Side-chain substitutions in a nanobody designed against a 4-fold beta flower protein

The target was a 4-fold beta flower domain-containing protein from a Chitinophagaceae bacterium, possibly a single domain of it: MYPIINQQQKVIAYFYHHMIIDNSLQQVMGIVLGDIVYGYHNKPVGKLLHGNFRNADGKLLGMIADEHLHLQPSTDEMKHYIVQGWQIVMQVKDHTAMWVKEVSQWHQESITEVLMNHFPIGLALAVD

The starting binder was a 118-residue nanobody (VHH): EVQLVESGGGLVQPGGSLRLSCTASGMISSNNVMGWYRQAPGNQRELAATITSEGYPLYADSVKGRFTISRDKNTVYLQMNSLKPEDTAVYYCHLAELGPGGRLSKYWGQGTQVTVSS

Residues are numbered sequentially along each chain, without an antibody numbering scheme. Every structure and every judgement of binding here was computed, and none was measured.

The site centred on a helical stretch of the target, from Lys79 to Met90, where Ile82, Val83, Trp86, Val89 and Met90 offered a largely nonpolar surface. Beside it lay target Leu33, in a strand, and Val92, in the loop after the helix. The nanobody's CDR2 loop covered the early part of the helix, CDR1 met Trp86 and Met90, and CDR3 extended from Trp86 to Leu33 and Val92. Each round altered the best design so far, called the baseline, and was compared with it.

1. The first round combined Gly102→Gln and Lys106→Tyr in CDR3. Gly102 had only grazed target Leu33, Gly34 and His95, while Lys106 had hydrogen-bonded to the target backbone at Met90 and Val92. The variant was predicted to bind more weakly and was set aside. Gln102 hydrogen-bonded to target His18 and packed against it and Leu33, and Tyr106 lay on Met90 while bonding to the backbone of Val89 and Val92. These contacts did not explain the decline, which could not be assigned to either substitution.

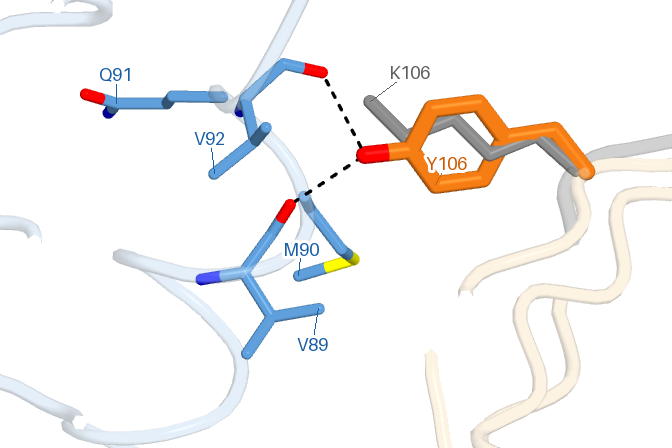
Lys106→Tyr near target Val89, Met90, Gln91 and Val92, with the old side chain in gray, the new one in orange and target residues in blue. Dashes in these pictures mark polar contacts in a single prediction; the description keeps to bonds found in a majority of the models.

2. Leu98→Trp enlarged a CDR3 residue that had rested against target Leu33 and Trp86. The result was expected to be a much weaker binder, and no reliable complex could be modelled. The space between these target residues probably accommodated a leucine but not a broad, rigid indole ring.

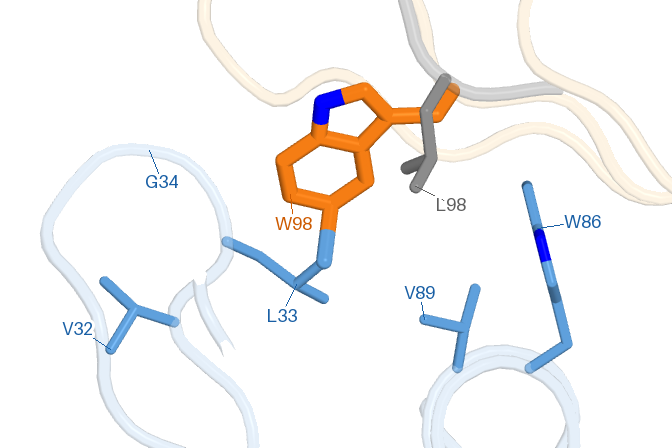
Leu98→Trp with target Val32, Leu33, Gly34, Trp86 and Val89.

3. In CDR1, Asn32→Gly removed a side chain from a position in only faint contact with target Trp86. Predicted binding was far weaker, with no dependable pose. So slight a contact could hardly account for this, and the flexibility of glycine may instead have unsettled the loop.

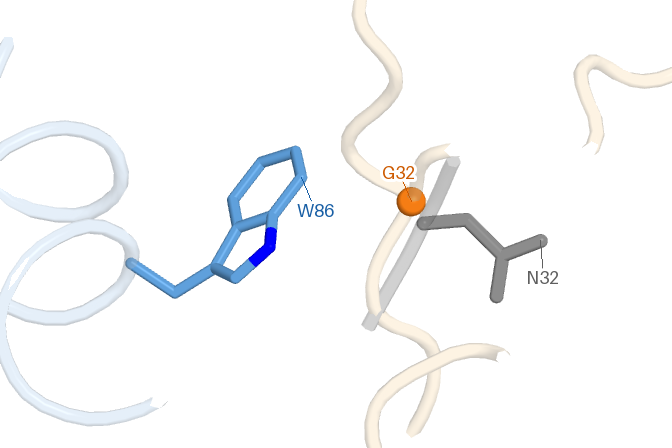
Asn32→Gly beside target Trp86.

4. Leu104→Val shortened the CDR3 side chain that had packed against target Val89 and Val92. The variant was predicted to bind about as tightly as the baseline, which was retained. Valine still met Val89 but no longer reached Val92, suggesting that the latter contact contributed little.

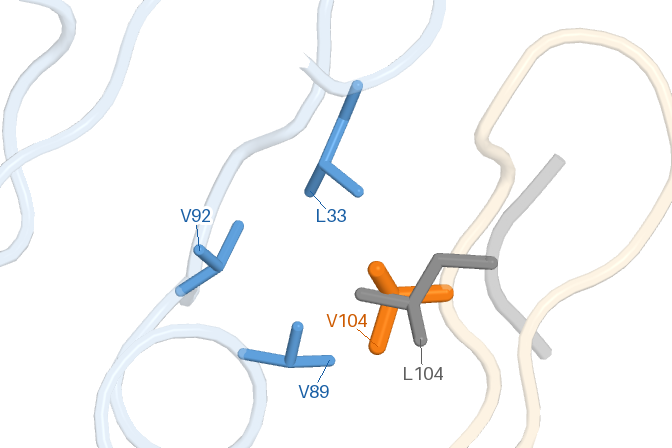
Leu104→Val with target Leu33, Val89 and Val92.

5. Tyr56→Gln replaced a CDR2 ring that had lain across target Lys79, Ile82 and Val83. A much weaker binder was expected, and the nanobody could not be placed with confidence. A flexible, polar side chain was presumably a poor cover for the nonpolar helix residues and the aliphatic stem of the lysine.

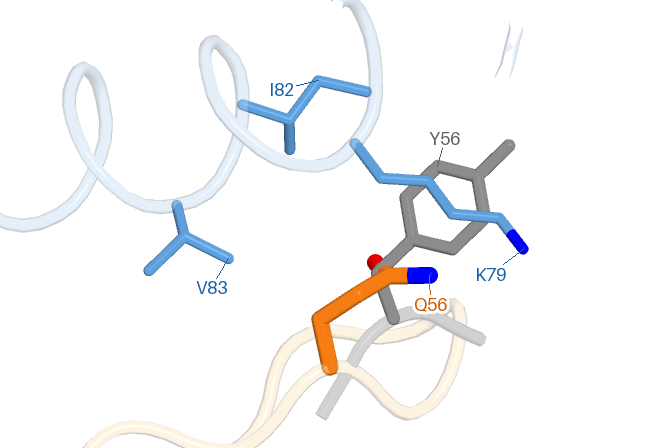
Tyr56→Gln facing target Lys79, Ile82 and Val83.

6. Tyr56→Val put a small hydrophobic residue in place of the same ring, again opposite target Lys79, Ile82 and Val83. This variant was also predicted to bind far more weakly and gave no trustworthy pose. Nonpolar character alone seemed insufficient, as valine lacks the reach and flat face of an aromatic side chain.

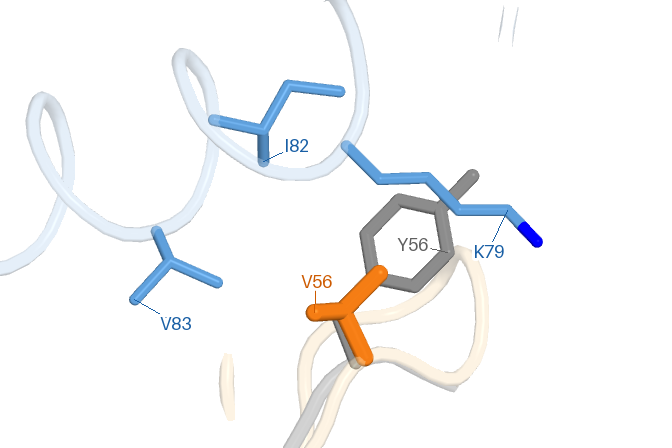
Tyr56→Val and the target helix residues Lys79, Ile82 and Val83.

7. Thr50→Ser removed a methyl group from a CDR2 residue that just brushed target Met90. Predicted binding was essentially unchanged, so the baseline stood. Serine made the same marginal contact, and the methyl group apparently mattered little in this design.

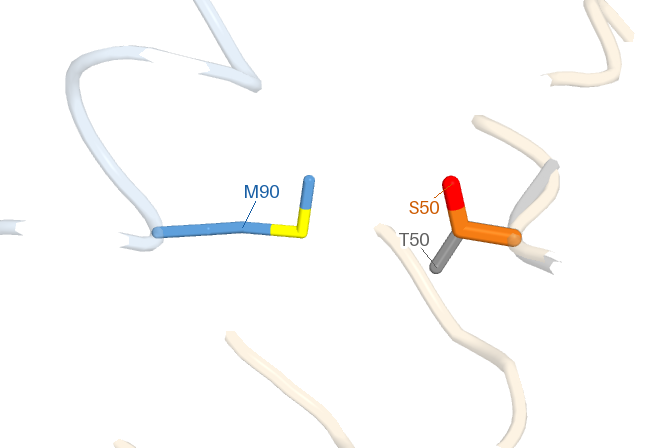
Thr50→Ser next to target Met90.

8. Also in CDR2, Thr52→Ile altered a residue that had sat against target Ile82 and Trp86. The variant was expected to be a far weaker binder, and its placement on the target was unresolved. Although isoleucine matched the nonpolar surroundings, its extra bulk may have crowded the helix, or the loop may have depended on the threonine hydroxyl.

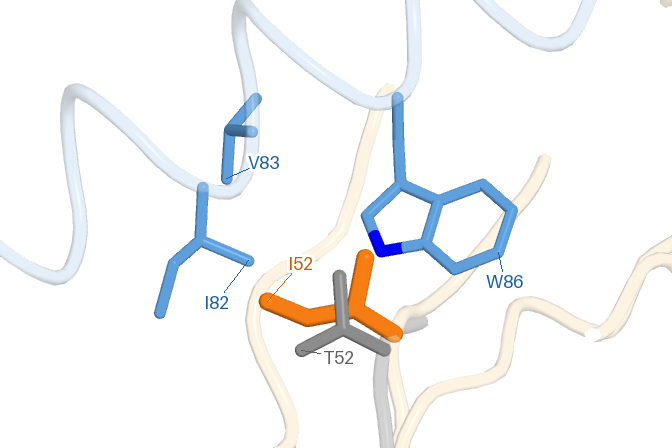
Thr52→Ile with target Ile82, Val83 and Trp86.

9. This round paired Tyr56→Asn in CDR2 with Gly101→Lys in CDR3. The tyrosine had covered target Lys79, Ile82 and Val83, and the glycine had lightly touched target Gly34. Together they were predicted to weaken binding greatly, leaving no credible pose. Rounds 5 and 6 suggested that losing the ring would have sufficed, so the effect of the lysine remained unknown.

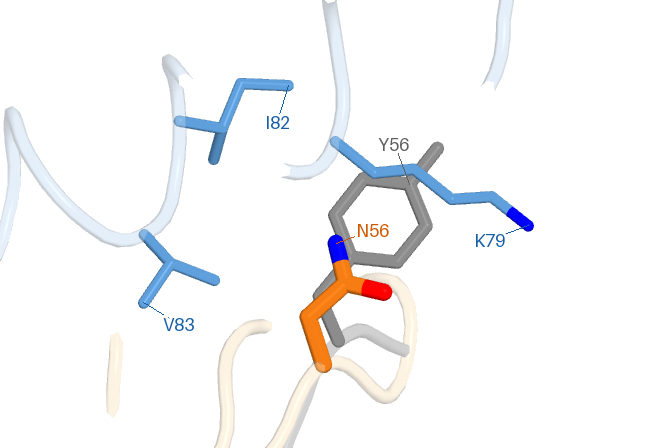
Tyr56→Asn opposite target Lys79, Ile82 and Val83.

10. Asn31→Ile introduced a hydrophobic side chain at a CDR1 position on the fringe of target Trp86. The variant was predicted to bind more weakly and was not kept. Isoleucine came no further into contact with Trp86, so the contacts left the result unexplained. It may have exposed nonpolar surface without gaining any packing.

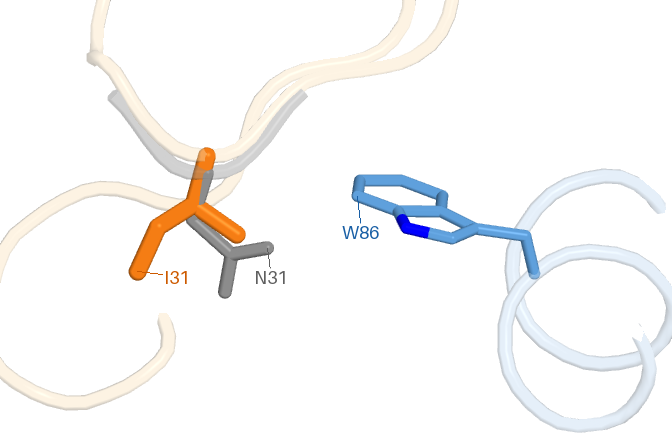
Asn31→Ile near target Trp86.

11. Asn32→Phe in CDR1 and Ala96→Phe in CDR3 placed rings at positions that had scarcely touched target Trp86. This design was expected to be a stronger binder and became the baseline, carrying both substitutions forward. Phe32 remained peripheral, whereas Phe96 packed against target Met90, as binder Thr50 now did too. Binder Lys106 lost its hydrogen bond to the Met90 backbone. Methionine sits well against aromatic rings, so better enclosure of Met90 was a plausible cause, but neither substitution was tested alone.

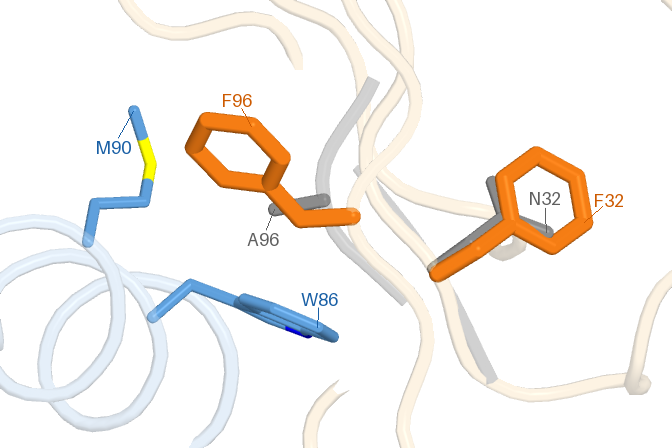
Ala96→Phe and Asn32→Phe with target Trp86 and Met90.

12. Leu104→Ile moved the branch point of a CDR3 side chain that, in the new baseline, packed against target Val89. Weaker binding was predicted, and leucine stayed. Ile104 met target Leu33 and Val92 instead. Binder Asn31 and Phe96 gained packing on Trp86, and Glu54 a hydrogen bond to it. However, binder Thr50 left Met90, and the hydrogen bonds from binder Gly101 and Lys106 to the target backbone at Gly34 and Val92, respectively, disappeared. The nanobody appeared to have shifted, losing more than it gained. The valine tolerated in round 4 had kept Val89, though on an earlier baseline.

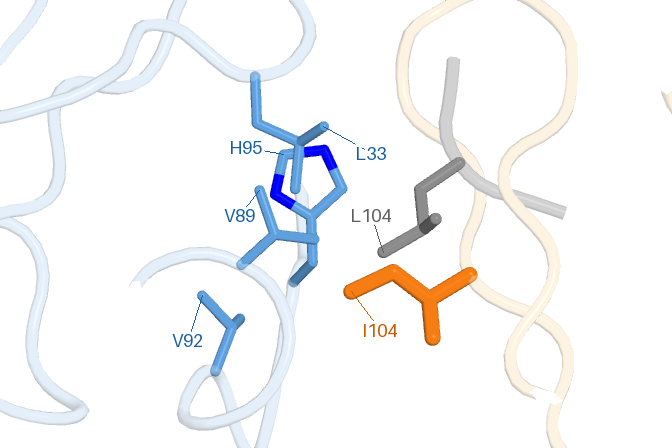
Leu104→Ile among target Leu33, Val89, Val92 and His95.

13. Gly102→Tyr added a large side chain where CDR3 had merely skimmed target Leu33, Gly34 and His95. The variant was predicted to bind more tightly and was adopted as the baseline. Tyr102 packed against target His17, His18 and Leu33, and its backbone hydrogen-bonded to that of Gly34. The ring probably extended the interface onto the histidines while helping to steady the loop. Glutamine had also reached His18 in round 1, but the accompanying substitution prevented a direct comparison.

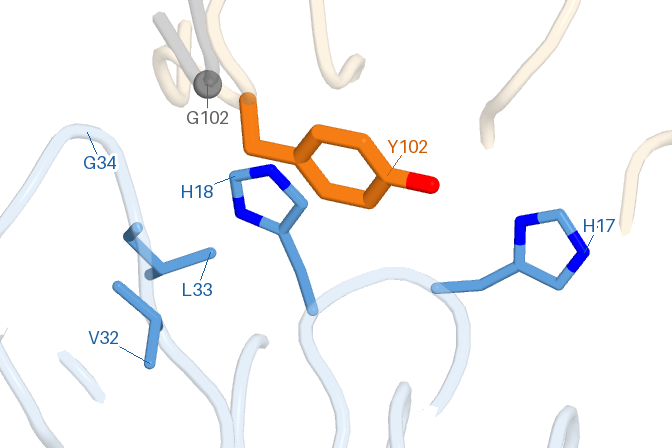
Gly102→Tyr with target His17, His18, Val32, Leu33 and Gly34.

14. Val33→Trp in CDR1 was combined with Leu98→Trp in CDR3. The valine had contacted target Trp86 and Met90, and the leucine Trp86. The pair was expected to make a far weaker binder, for which no reliable pose emerged, and both were discarded. Crowding around target Trp86 was the likely cause. Since Leu98→Trp had been similarly damaging alone in round 2, the share due to Val33→Trp could not be judged.

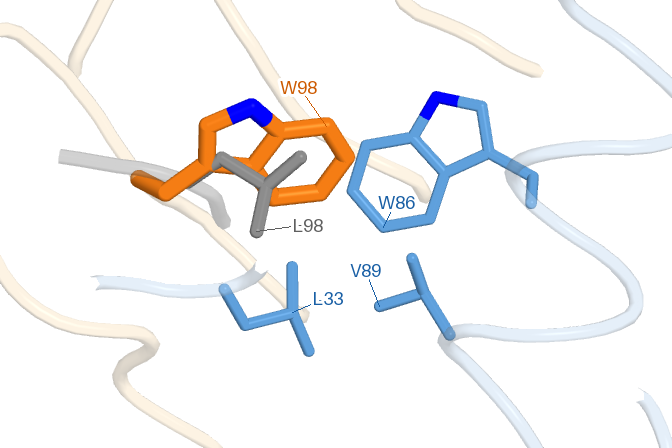
Leu98→Trp with target Leu33, Trp86 and Val89, the variant being laid onto the earlier design's pose.

15. Leu58→Phe enlarged a CDR2 residue lying against target Val83 and Gln87. Binding was predicted to be about the same, and the baseline was left alone. The ring kept those partners and also reached target Trp86 and Met90. The position evidently had room for it, but the wider contact brought no clear benefit.

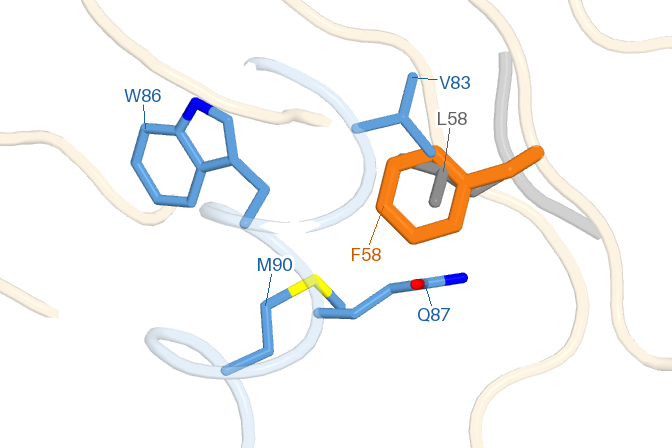
Leu58→Phe along target Val83, Trp86, Gln87 and Met90.

16. Tyr56→Phe removed only the hydroxyl from the CDR2 ring covering target Lys79, Ile82 and Val83. The variant was expected to be neither a stronger nor a weaker binder, and tyrosine was retained. Phenylalanine stayed on Lys79 and Ile82, although it lost Val83. Set beside the glutamine, valine and asparagine variants, this implied that the ring mattered and the hydroxyl was dispensable.

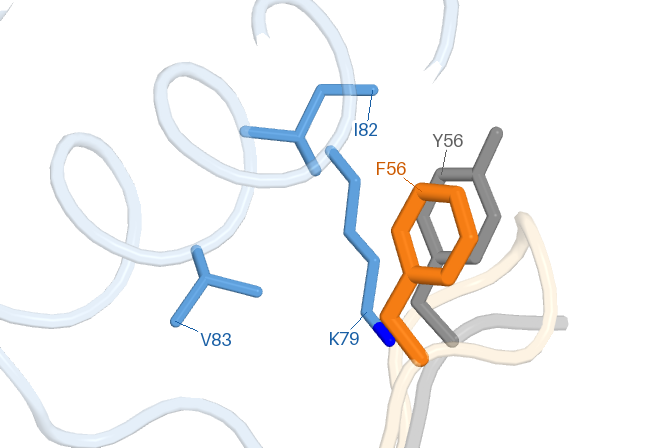
Tyr56→Phe against target Lys79, Ile82 and Val83.

17. Leu58→Phe returned, together with Tyr102→Phe. Leu58 had touched target Val83 and Gln87, while Tyr102 had packed on His17, His18 and Leu33 and shared a backbone hydrogen bond with Gly34. The combination was predicted to bind more weakly and was dropped. Phe58 contacted only Val83, and binder Thr52 gained packing on Trp86. Phe102 lay against target Leu33, Gly34 and His95, having lost His17, His18 and the backbone bond. Because Leu58→Phe alone had been neutral, the change at 102 was the likelier cause, perhaps because the hydroxyl helped orient the ring towards the polar His17 and His18.

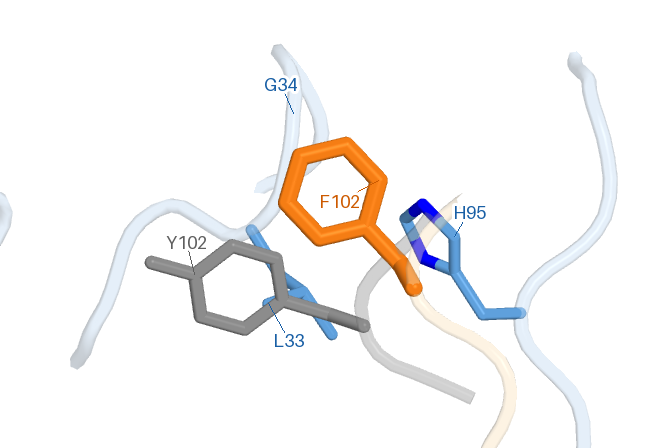
Tyr102→Phe with target Leu33, Gly34 and His95, the old binder being laid onto the new pose.

18. Val33→Ala trimmed the CDR1 side chain that had packed against target Trp86 and Met90. The resulting design was expected to be a stronger binder and became the baseline. Ala33 kept Trp86 and gave up Met90, while framework Tyr37 of the binder gained a hydrogen bond to the Met90 backbone and Thr52 gained packing on Trp86. The smaller residue probably let the nanobody settle more closely against the helix.

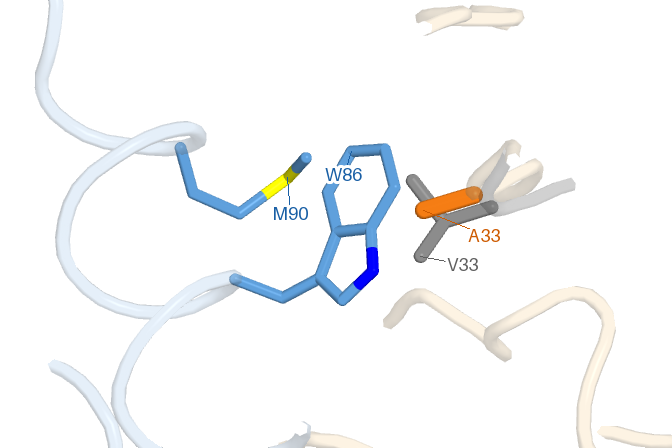
Val33→Ala beside target Trp86 and Met90.

The design from round 18 was the best overall and was predicted to bind far more tightly than the starting nanobody, with a confidently modelled interface. It carried Asn32→Phe, Val33→Ala, Ala96→Phe and Gly102→Tyr: EVQLVESGGGLVQPGGSLRLSCTASGMISSNFAMGWYRQAPGNQRELAATITSEGYPLYADSVKGRFTISRDKNTVYLQMNSLKPEDTAVYYCHLFELGPGYRLSKYWGQGTQVTVSS

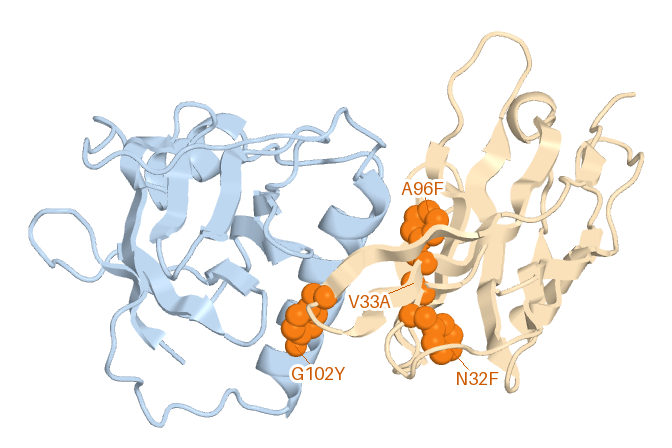
The whole final complex, with the target in pale blue, the binder in pale orange and the side chains that differ from the start as orange spheres.

The predictions favored a close, mostly nonpolar fit around target Trp86 and Met90. Trp86 was met by binder Ala33, Thr52 and Leu98, while Met90 was enclosed by Tyr37, Leu47, Thr50, His94 and Phe96. Binder Leu47 also reached target Leu125, and Tyr59 and Lys64 met Ala126, although none of the framework residues was varied. Near Trp86, modest side chains were preferred: alanine at binder position 33, threonine at 52 and leucine at 98. The phenylalanines at 32 and 96 were supported only as a pair.

On either side of this core, the predictions favored aromatic residues. Binder position 56 needed a ring, tyrosine or phenylalanine, over target Lys79 and Ile82. Position 102 did best with tyrosine against target His17 and His18, in a CDR3 loop hydrogen-bonded to the target backbone at Gly34 and Val92. There was some latitude for serine at binder position 50, phenylalanine at 58 and valine at 104. The changes to avoid, on these predictions, were loss of the ring at 56, tryptophan at 98, glycine at 32, isoleucine at 31, 52 or 104, and probably removal of the hydroxyl at 102.